The site on this phytocyanin domain-containing protein from Pentapetalae poses a mixed chemical problem: two adjacent leucines sit on a loop among serines, amides and acidic side chains. A binder has to cover the greasy part while suiting its polar, negatively charged surroundings.

Target: MLHQGSRFSSLMMLYAIVSLPSLMLKSEGLEHIVGDSSGWELLTNYTNWTQGREFHVGDVLVFNYNSDQHNVMQVNSTAYKDCGRDNYISLFTKGNDSVIISEAGEHWFICGVDDHCENGQKLSINVAP

Starting binder, 66 residues: QNMANMSPAERAAVRLVQKMGPKTPKEKNIAELFLQIAAKAKDPKDPKFQRLVQEFKQAMAKARAQ

Folding the sequences together gives this model.
């Protein structure tokens, strides 16, 4: 008799744990392959790539590139404009990096290799609230 | 501008674009950006220019495979 409440509570807790985390994980947003089939490279216009796209919190940016030729630097708006490489939010160098968009507002990315950012290898997105 | 005013690097870039013959809008956009960057280059033996040439070839091959 004393264990019936524990078994019921355990079943409710177990059911809730399995159901709630799974649902939260399945609510992940869209995966955006930056540059589509071109990936992350010097000779693609990323302003054109963003046209017609909507970005939401929970979406994922996927950067595909040759790590010998490029990197991904998440930066603030000043570094985006000036192609500053000294202060970055995050640095990715693996060649197939996934970046989860965790906040609304503007987000900025540059390539820090050679003069790639100055020559247009940069991305600015606006994420809907 | 005419070819006579181009640096040796820019002339090499123009000849490479002509040889590769971009056809689709995507290929033409790749070539346009390549030439804009190449217009700033002087010496075709500069390692940075050689890396740009390799990136152009890679981008064109990728566009044609799609």
């Amino acid at each position: 008799m004393l264990h019936q409440g524990s078994r019921f509570s355990s079943l409710m807790m177990l059911y809730a744990i399995v159901s709630l985390p799974s649902l939260m994980l399945k609510s992940e947003g869209l995966e955006h392959i930056v540059g589509d089939s071109s990936g992350w490279e010097l000779l693609t216009n990323y302003t054109n790539w963003t046209q017609g796209r909507e970005f939401h919190v929970g979406d994922v940016l996927v950067f595909n590139y040759n790590s010998d030729q490029h990197n991904v630097m998440q930066v603030n708006s000043t570094a985006y404009k000036d192609c500053g490489r000294d202060n970055y939010i995050s640095l990715f160098t693996k060649g197939n990096d996934s970046v989860i968009i965790s906040e609304a507002g503007e987000h900025w990315f540059i390539c820090g290799v050679d003069d790639h950012c100055e020559n247009g290898q940069k991305l600015s997105i606006n994420v809907a609230p | 501008q005419n070819m006579a005013n181009m640096s040796p690097a820019e002339r090499a870039a123009v000849r490479l674009v002509q040889k590769m013959g971009p056809k689709t809008p995507k290929e033409k956009n790749i070539a346009e950006l390549f030439l804009q960057i190449a217009a700033k280059a002087k010496d075709p033996k500069d390692p940075k220019f050689q890396r740009l040439v390799q990136e152009f070839k890679q981008a064109m091959a990728k566009a044609r495979a799609q």

The binder's second and third helices face the target's Leu42 and Leu43, with polar contacts reaching out to Ser37 and Ser38 on one side and Asp114, Asp115 and Asn119 on the other. Every structure here is computed, and every verdict on binding is a prediction rather than a measurement. Each mutation is made in the binder, starting from the running best.

## Round 1: Glu55 to Ile

Glu55, on the third helix, rests against the target's Leu42. The variant's predicted affinity increases, making it the running best. Ile55 reaches the target's Leu43 and Gln69 as well, and a hydrocarbon probably suits the leucines better than a carboxylate does.

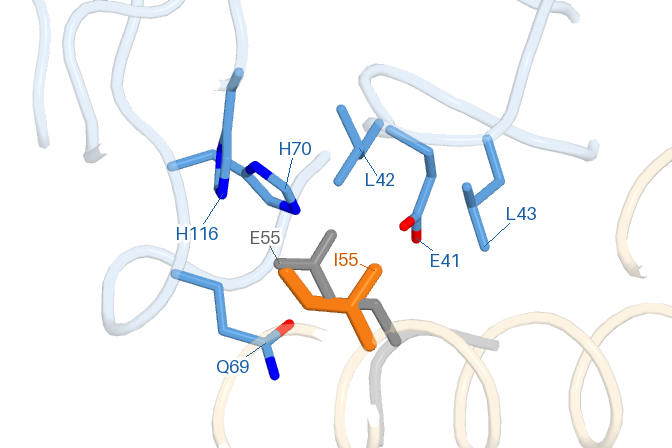
Glu55 to Ile near Leu42, Leu43 and Gln69, with the old side chain gray, the new one orange and target residues blue. The close-ups each come from a single predicted structure, whose polar contacts are dashed; the text counts only contacts that most of the models share.

## Round 2: Leu33 to Pro, Phe34 to Tyr

Both second-helix residues touch the target's Leu43, and Leu33 also meets Thr44. In a word, the prediction is worse, and by a lot. No reliable bound arrangement emerges. Proline disrupts helices, so I suspect it, though the tyrosine may contribute.

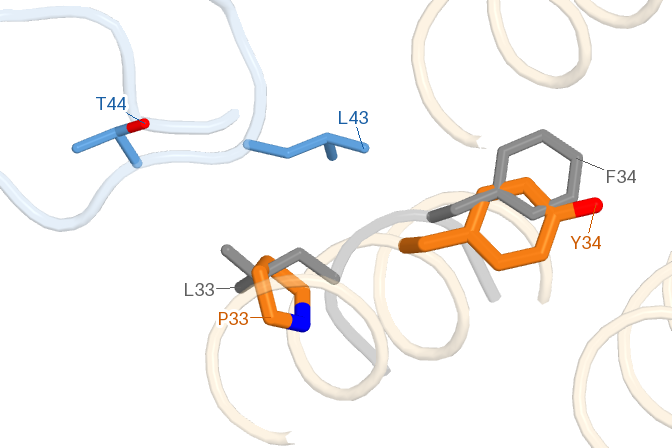
Leu33 to Pro and Phe34 to Tyr beside the target's Leu43 and Thr44.

## Round 3: Ile55 to Arg, Phe56 to Tyr

Ile55 contacts the target's Leu42, Leu43 and Gln69, while Phe56 leans on Leu43. This one is a drop, predicted to bind far worse. Arg55 forms a salt bridge with the target's Glu41 and keeps Leu42, and Tyr56 keeps Leu43. However, the binder's Lys48 stops packing against the aspartates and its Gln58 loses a hydrogen bond to Gln69, suggesting a shifted helix.

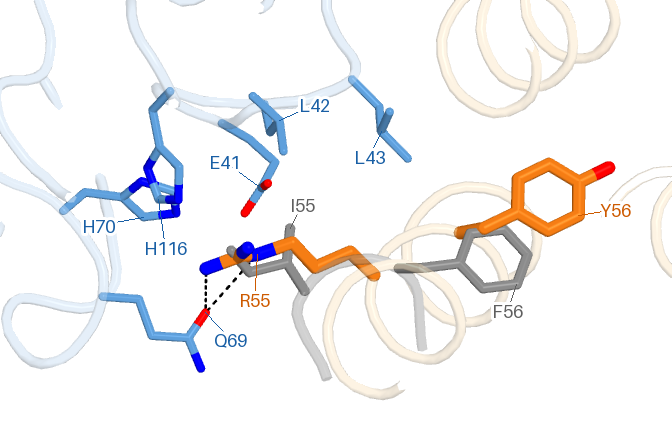
Ile55 to Arg and Phe56 to Tyr near the target's Glu41, Leu42 and Leu43.

## Round 4: Leu33 to Lys, Ile55 to His

Leu33 lies against the target's Leu43 and Thr44, and Ile55 against both leucines and Gln69. With these mutations in place, predicted binding rises, and both are carried forward.

Lys33 keeps Leu43 and hydrogen-bonds to the backbone of the target's Asn119. His55 keeps Leu42 and Gln69 and hydrogen-bonds to the target's His116. Each offers a packing surface plus a polar group, which plausibly suits the border of a hydrophobic patch, but the credit belongs to the pair.

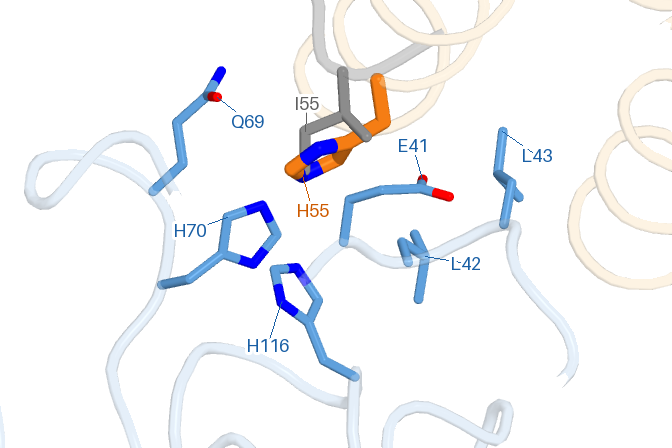
Ile55 to His among the target's Leu42, Gln69 and His116.

## Round 5: Lys33 to Trp, Gln58 to Thr

Lys33 links the target's Leu43 and Asn119, and Gln58 hydrogen-bonds to its Gln69. The variant is predicted to be a far worse binder than the running best. Trp33 spreads over Leu43, Thr44 and Asn45, while Thr58 only grazes Glu41. Both hydrogen bonds vanish, as does the one from the binder's Lys26 to Ser37, and the added contacts apparently cannot compensate.

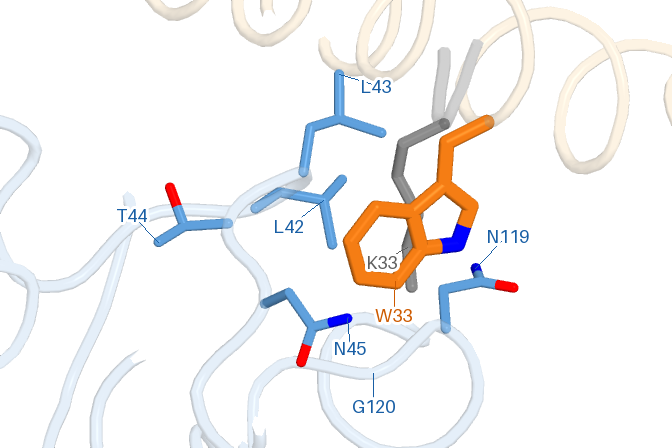
Lys33 to Trp near the target's Leu43, Thr44, Asn45 and Asn119.

## Round 6: Lys33 to Leu, Ala41 to Ser

Lys33 touches the target's Leu43 and Asn119, whereas the binder's Ala41, in a loop, has no lasting contact. The pair is predicted to reduce affinity. Leu33 retains only Leu43, and Ser41 stays out of the interface. The missing Asn119 bond is the likelier cause, although serine could alter the loop.

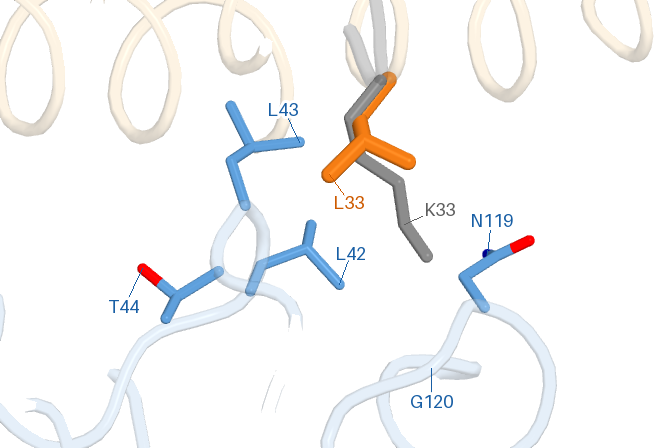
Lys33 to Leu beside the target's Leu43 and Asn119.

## Round 7: Lys33 to Leu, Lys62 to Arg

Lys33 again starts from Leu43 and Asn119, and Lys62 lies against the target's Ser38, hydrogen-bonding to its backbone. Computed affinity decreases. Leu33 touches Leu43 and Thr44, and Arg62 trades Ser38 for a salt bridge with Glu41. Two declines involving Leu33 hint that the lysine's bond matters, though neither isolates it.

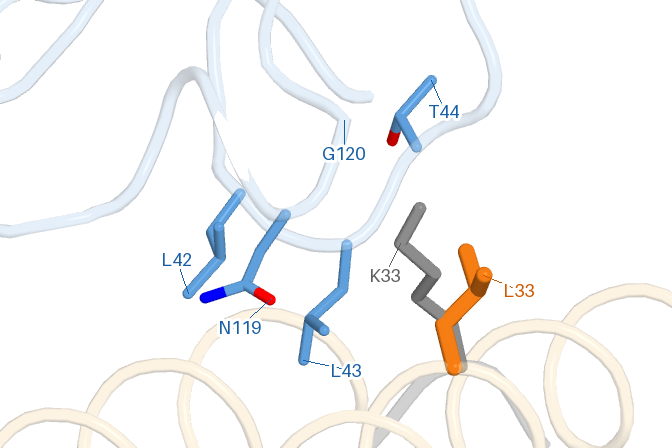
Lys33 to Leu near the target's Leu43, Thr44 and Asn119.

## Round 8: Ile37 to Met

Ile37, on the second helix, sits against the target's Leu42 and Asn119. My one-word summary of the prediction is worse. Met37 keeps both partners, but the binder's Lys48 slips off Asp114. Perhaps flexible methionine braces this spot less well than branched isoleucine.

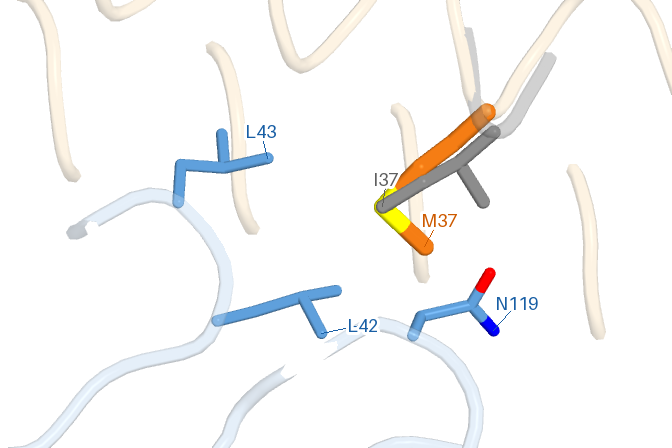
Ile37 to Met beside the target's Leu42 and Asn119.

## Round 9: Lys48 to Met, Arg51 to Leu

On the third helix, Lys48 lies against both target aspartates and pairs with Asp115, while Arg51 pairs with Asp114. This is another drop, with far weaker binding expected. Met48 ends up at Leu43 and Asn119, and Leu51 just brushes Leu42. With both salt bridges gone the binder settles differently, presumably because nothing holds it at the acidic patch.

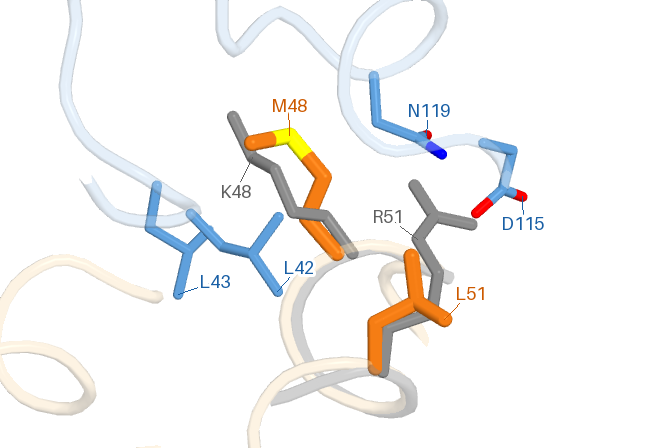
Lys48 to Met and Arg51 to Leu near the target's Leu42, Leu43, Asp115 and Asn119, with the old binder laid onto the new pose.

## Round 10: Phe34 to Val, Ala59 to Val

Phe34 presses on the target's Leu43, and Ala59 skims Glu41 and Leu43. With both valines in place, predicted binding falls steeply, and no dependable pose is found. Losing the ring could leave a gap, or Val59 could crowd the loop.

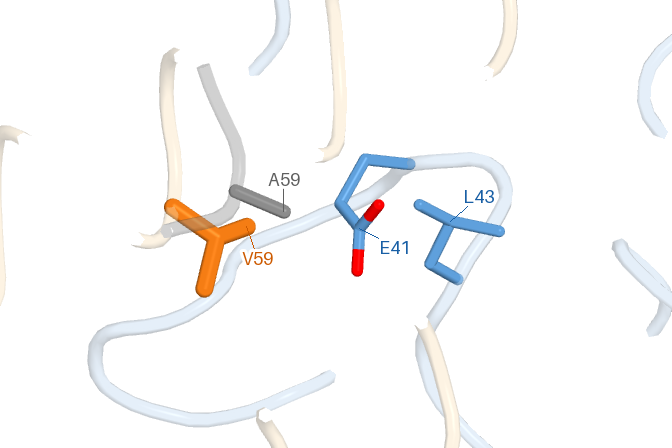
Ala59 to Val near the target's Glu41 and Leu43, with the variant laid onto the earlier design's pose.

## Round 11: Lys48 to Leu

Lys48 contacts the target's Asp114 and Asp115, with a salt bridge to the latter. The variant is modelled as about as good a binder as the running best, which stays. Leu48 touches both aspartates without any charge, so that bridge appears dispensable while Arg51 is present.

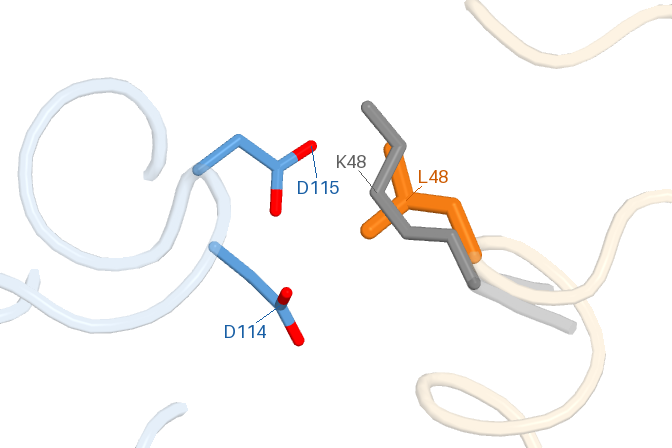
Lys48 to Leu against the target's Asp114 and Asp115.

## Round 12: Phe56 to Gly

Phe56 rests on the target's Leu43. The mutation is predicted to be affinity-neutral and is not kept. Gly56 hardly reaches Leu43, but the binder's Ala59 now packs there, which may offset the missing ring.

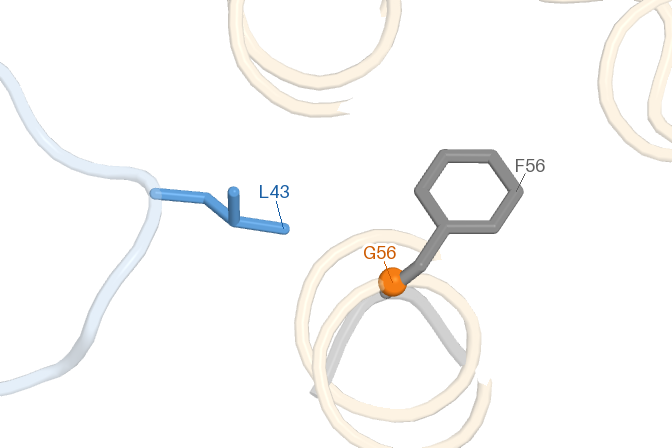
Phe56 to Gly beside the target's Leu43.

## Round 13: Ile37 to Leu, Gln58 to Asn

Ile37 meets the target's Leu42 and Asn119, and Gln58 bonds to its Gln69. Expected affinity decreases. Leu37 keeps both partners, but the shorter Asn58 loses the hydrogen bond. The binder's Phe34 also leaves Leu43, and its Lys48 leaves Asp114. Altered shape or shorter reach could be responsible.

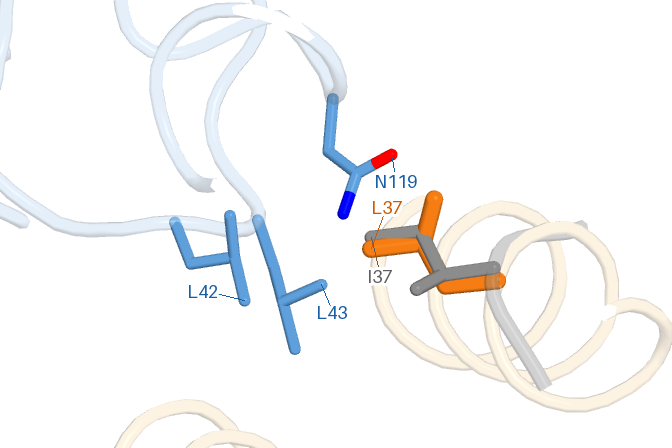
Ile37 to Leu near the target's Leu42, Leu43 and Asn119.

## Round 14: Arg11 to Lys

Arg11, on the first helix, makes no persistent target contact. In a word, the prediction is neutral, so Arg11 stays. Lys11 makes none either, and preserving a charge away from the interface would be expected to change little.

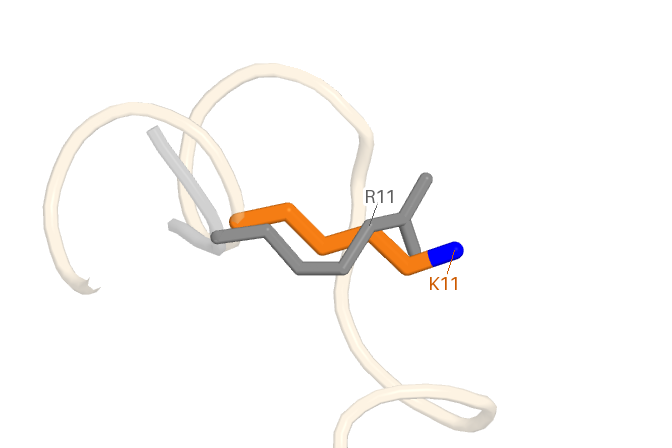
Arg11 to Lys, with no target residue close enough to draw.

## Round 15: Lys48 to Tyr

Lys48 spans the target's Asp114 and Asp115. The prediction shows no gain and no loss, and the lysine remains. Tyr48 packs against Asp115 and hydrogen-bonds to it, plausibly standing in for the salt bridge.

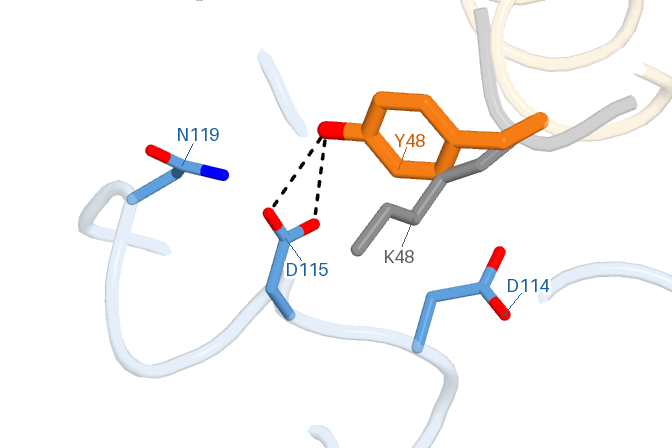
Lys48 to Tyr near the target's Asp114, Asp115 and Asn119.

## Round 16: Lys48 to His

The same lysine, paired with the target's Asp115, is replaced again. With histidine in place, predicted binding stays level and the running best stands. His48 touches Asp114 and hydrogen-bonds to Asp115. This position seems to accept quite different ways of meeting the aspartates.

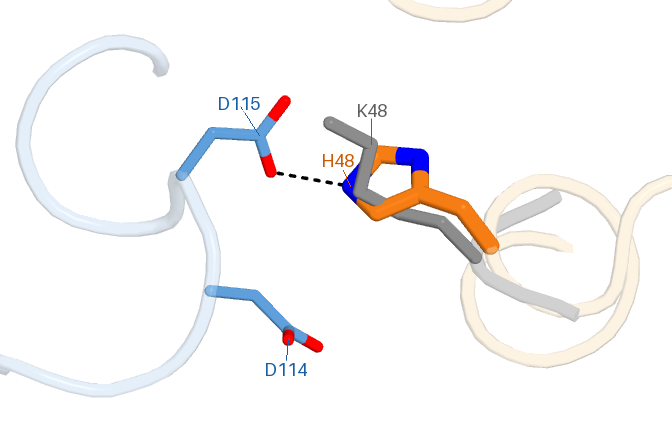
Lys48 to His beside the target's Asp114 and Asp115.

## Round 17: Ile37 to Lys

Ile37 covers the target's Leu42 next to Asn119. The variant is computed to be a much poorer binder than the running best, with no trustworthy pose. Burying a charge against leucine is probably costly, and since uncharged methionine also falls short, shape likely matters too.

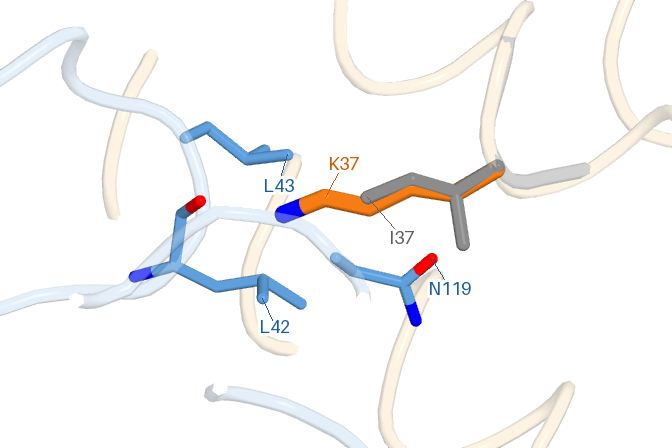
Ile37 to Lys near the target's Leu42 and Asn119, with the variant laid onto the earlier design's pose.

## Round 18: Arg51 to Gln

Arg51 forms a salt bridge with the target's Asp114. The mutation is predicted to reduce affinity. Gln51 scarcely reaches Asp114, and the binder's His55 loses its bond to His116. Arginine's length and charge probably steady this stretch of helix.

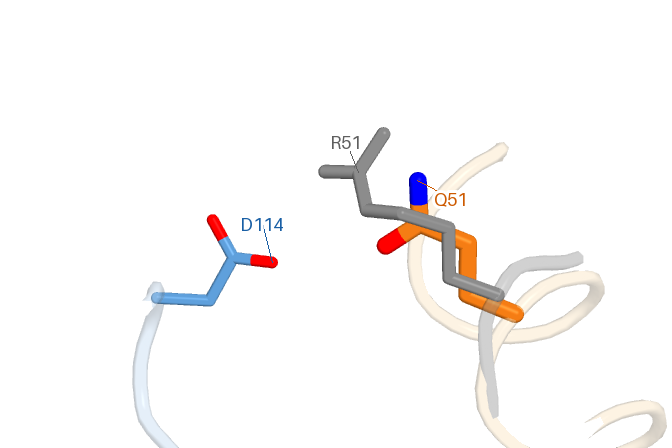
Arg51 to Gln beside the target's Asp114.

## What the target wants

The best design overall comes from round 4. It differs from the start by Leu33 to Lys and Glu55 to His, and is predicted to bind far better, with a confidently modelled interface.

Final binder: QNMANMSPAERAAVRLVQKMGPKTPKEKNIAEKFLQIAAKAKDPKDPKFQRLVQHFKQAMAKARAQ

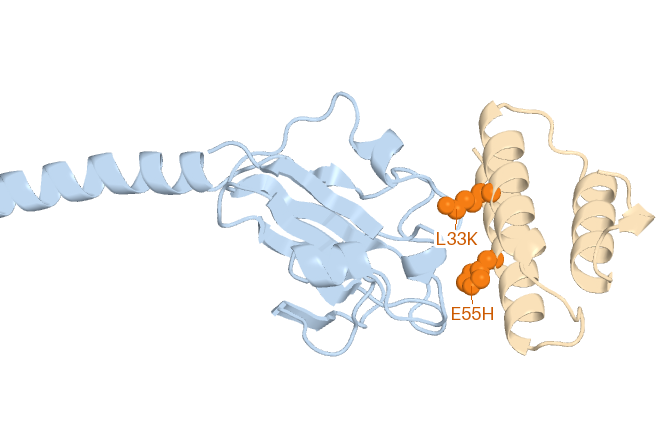
The final complex, with the target pale blue, the binder pale orange and the changed side chains as orange spheres.

The predictions favor a hydrophobic center with a hydrogen-bonding border. The binder's Ile30, Phe34 and Ile37 cover the target's leucines, with isoleucine preferred at 37, while the ring at 56 appears optional. At the border, the favored combination is Lys33 reaching the backbone of Asn119 and His55 reaching His116, each also packing on a leucine.

Farther out, the predictions favor Arg51 opposite Asp114, whereas position 48 accepts lysine, leucine, tyrosine or histidine. Gln58 and Lys62 look worth keeping for their bonds to Gln69 and Ser38, though they change only in paired mutations. The binder's Lys26, Lys40 and Gln66 supply further hydrogen bonds whose value is untested.

The modelled results argue against a charge at 37, removing both basic residues facing the aspartates, and probably proline within the second helix. Be wary, too, of giving up existing hydrogen bonds for extra bulk or a salt bridge to the target's Glu41.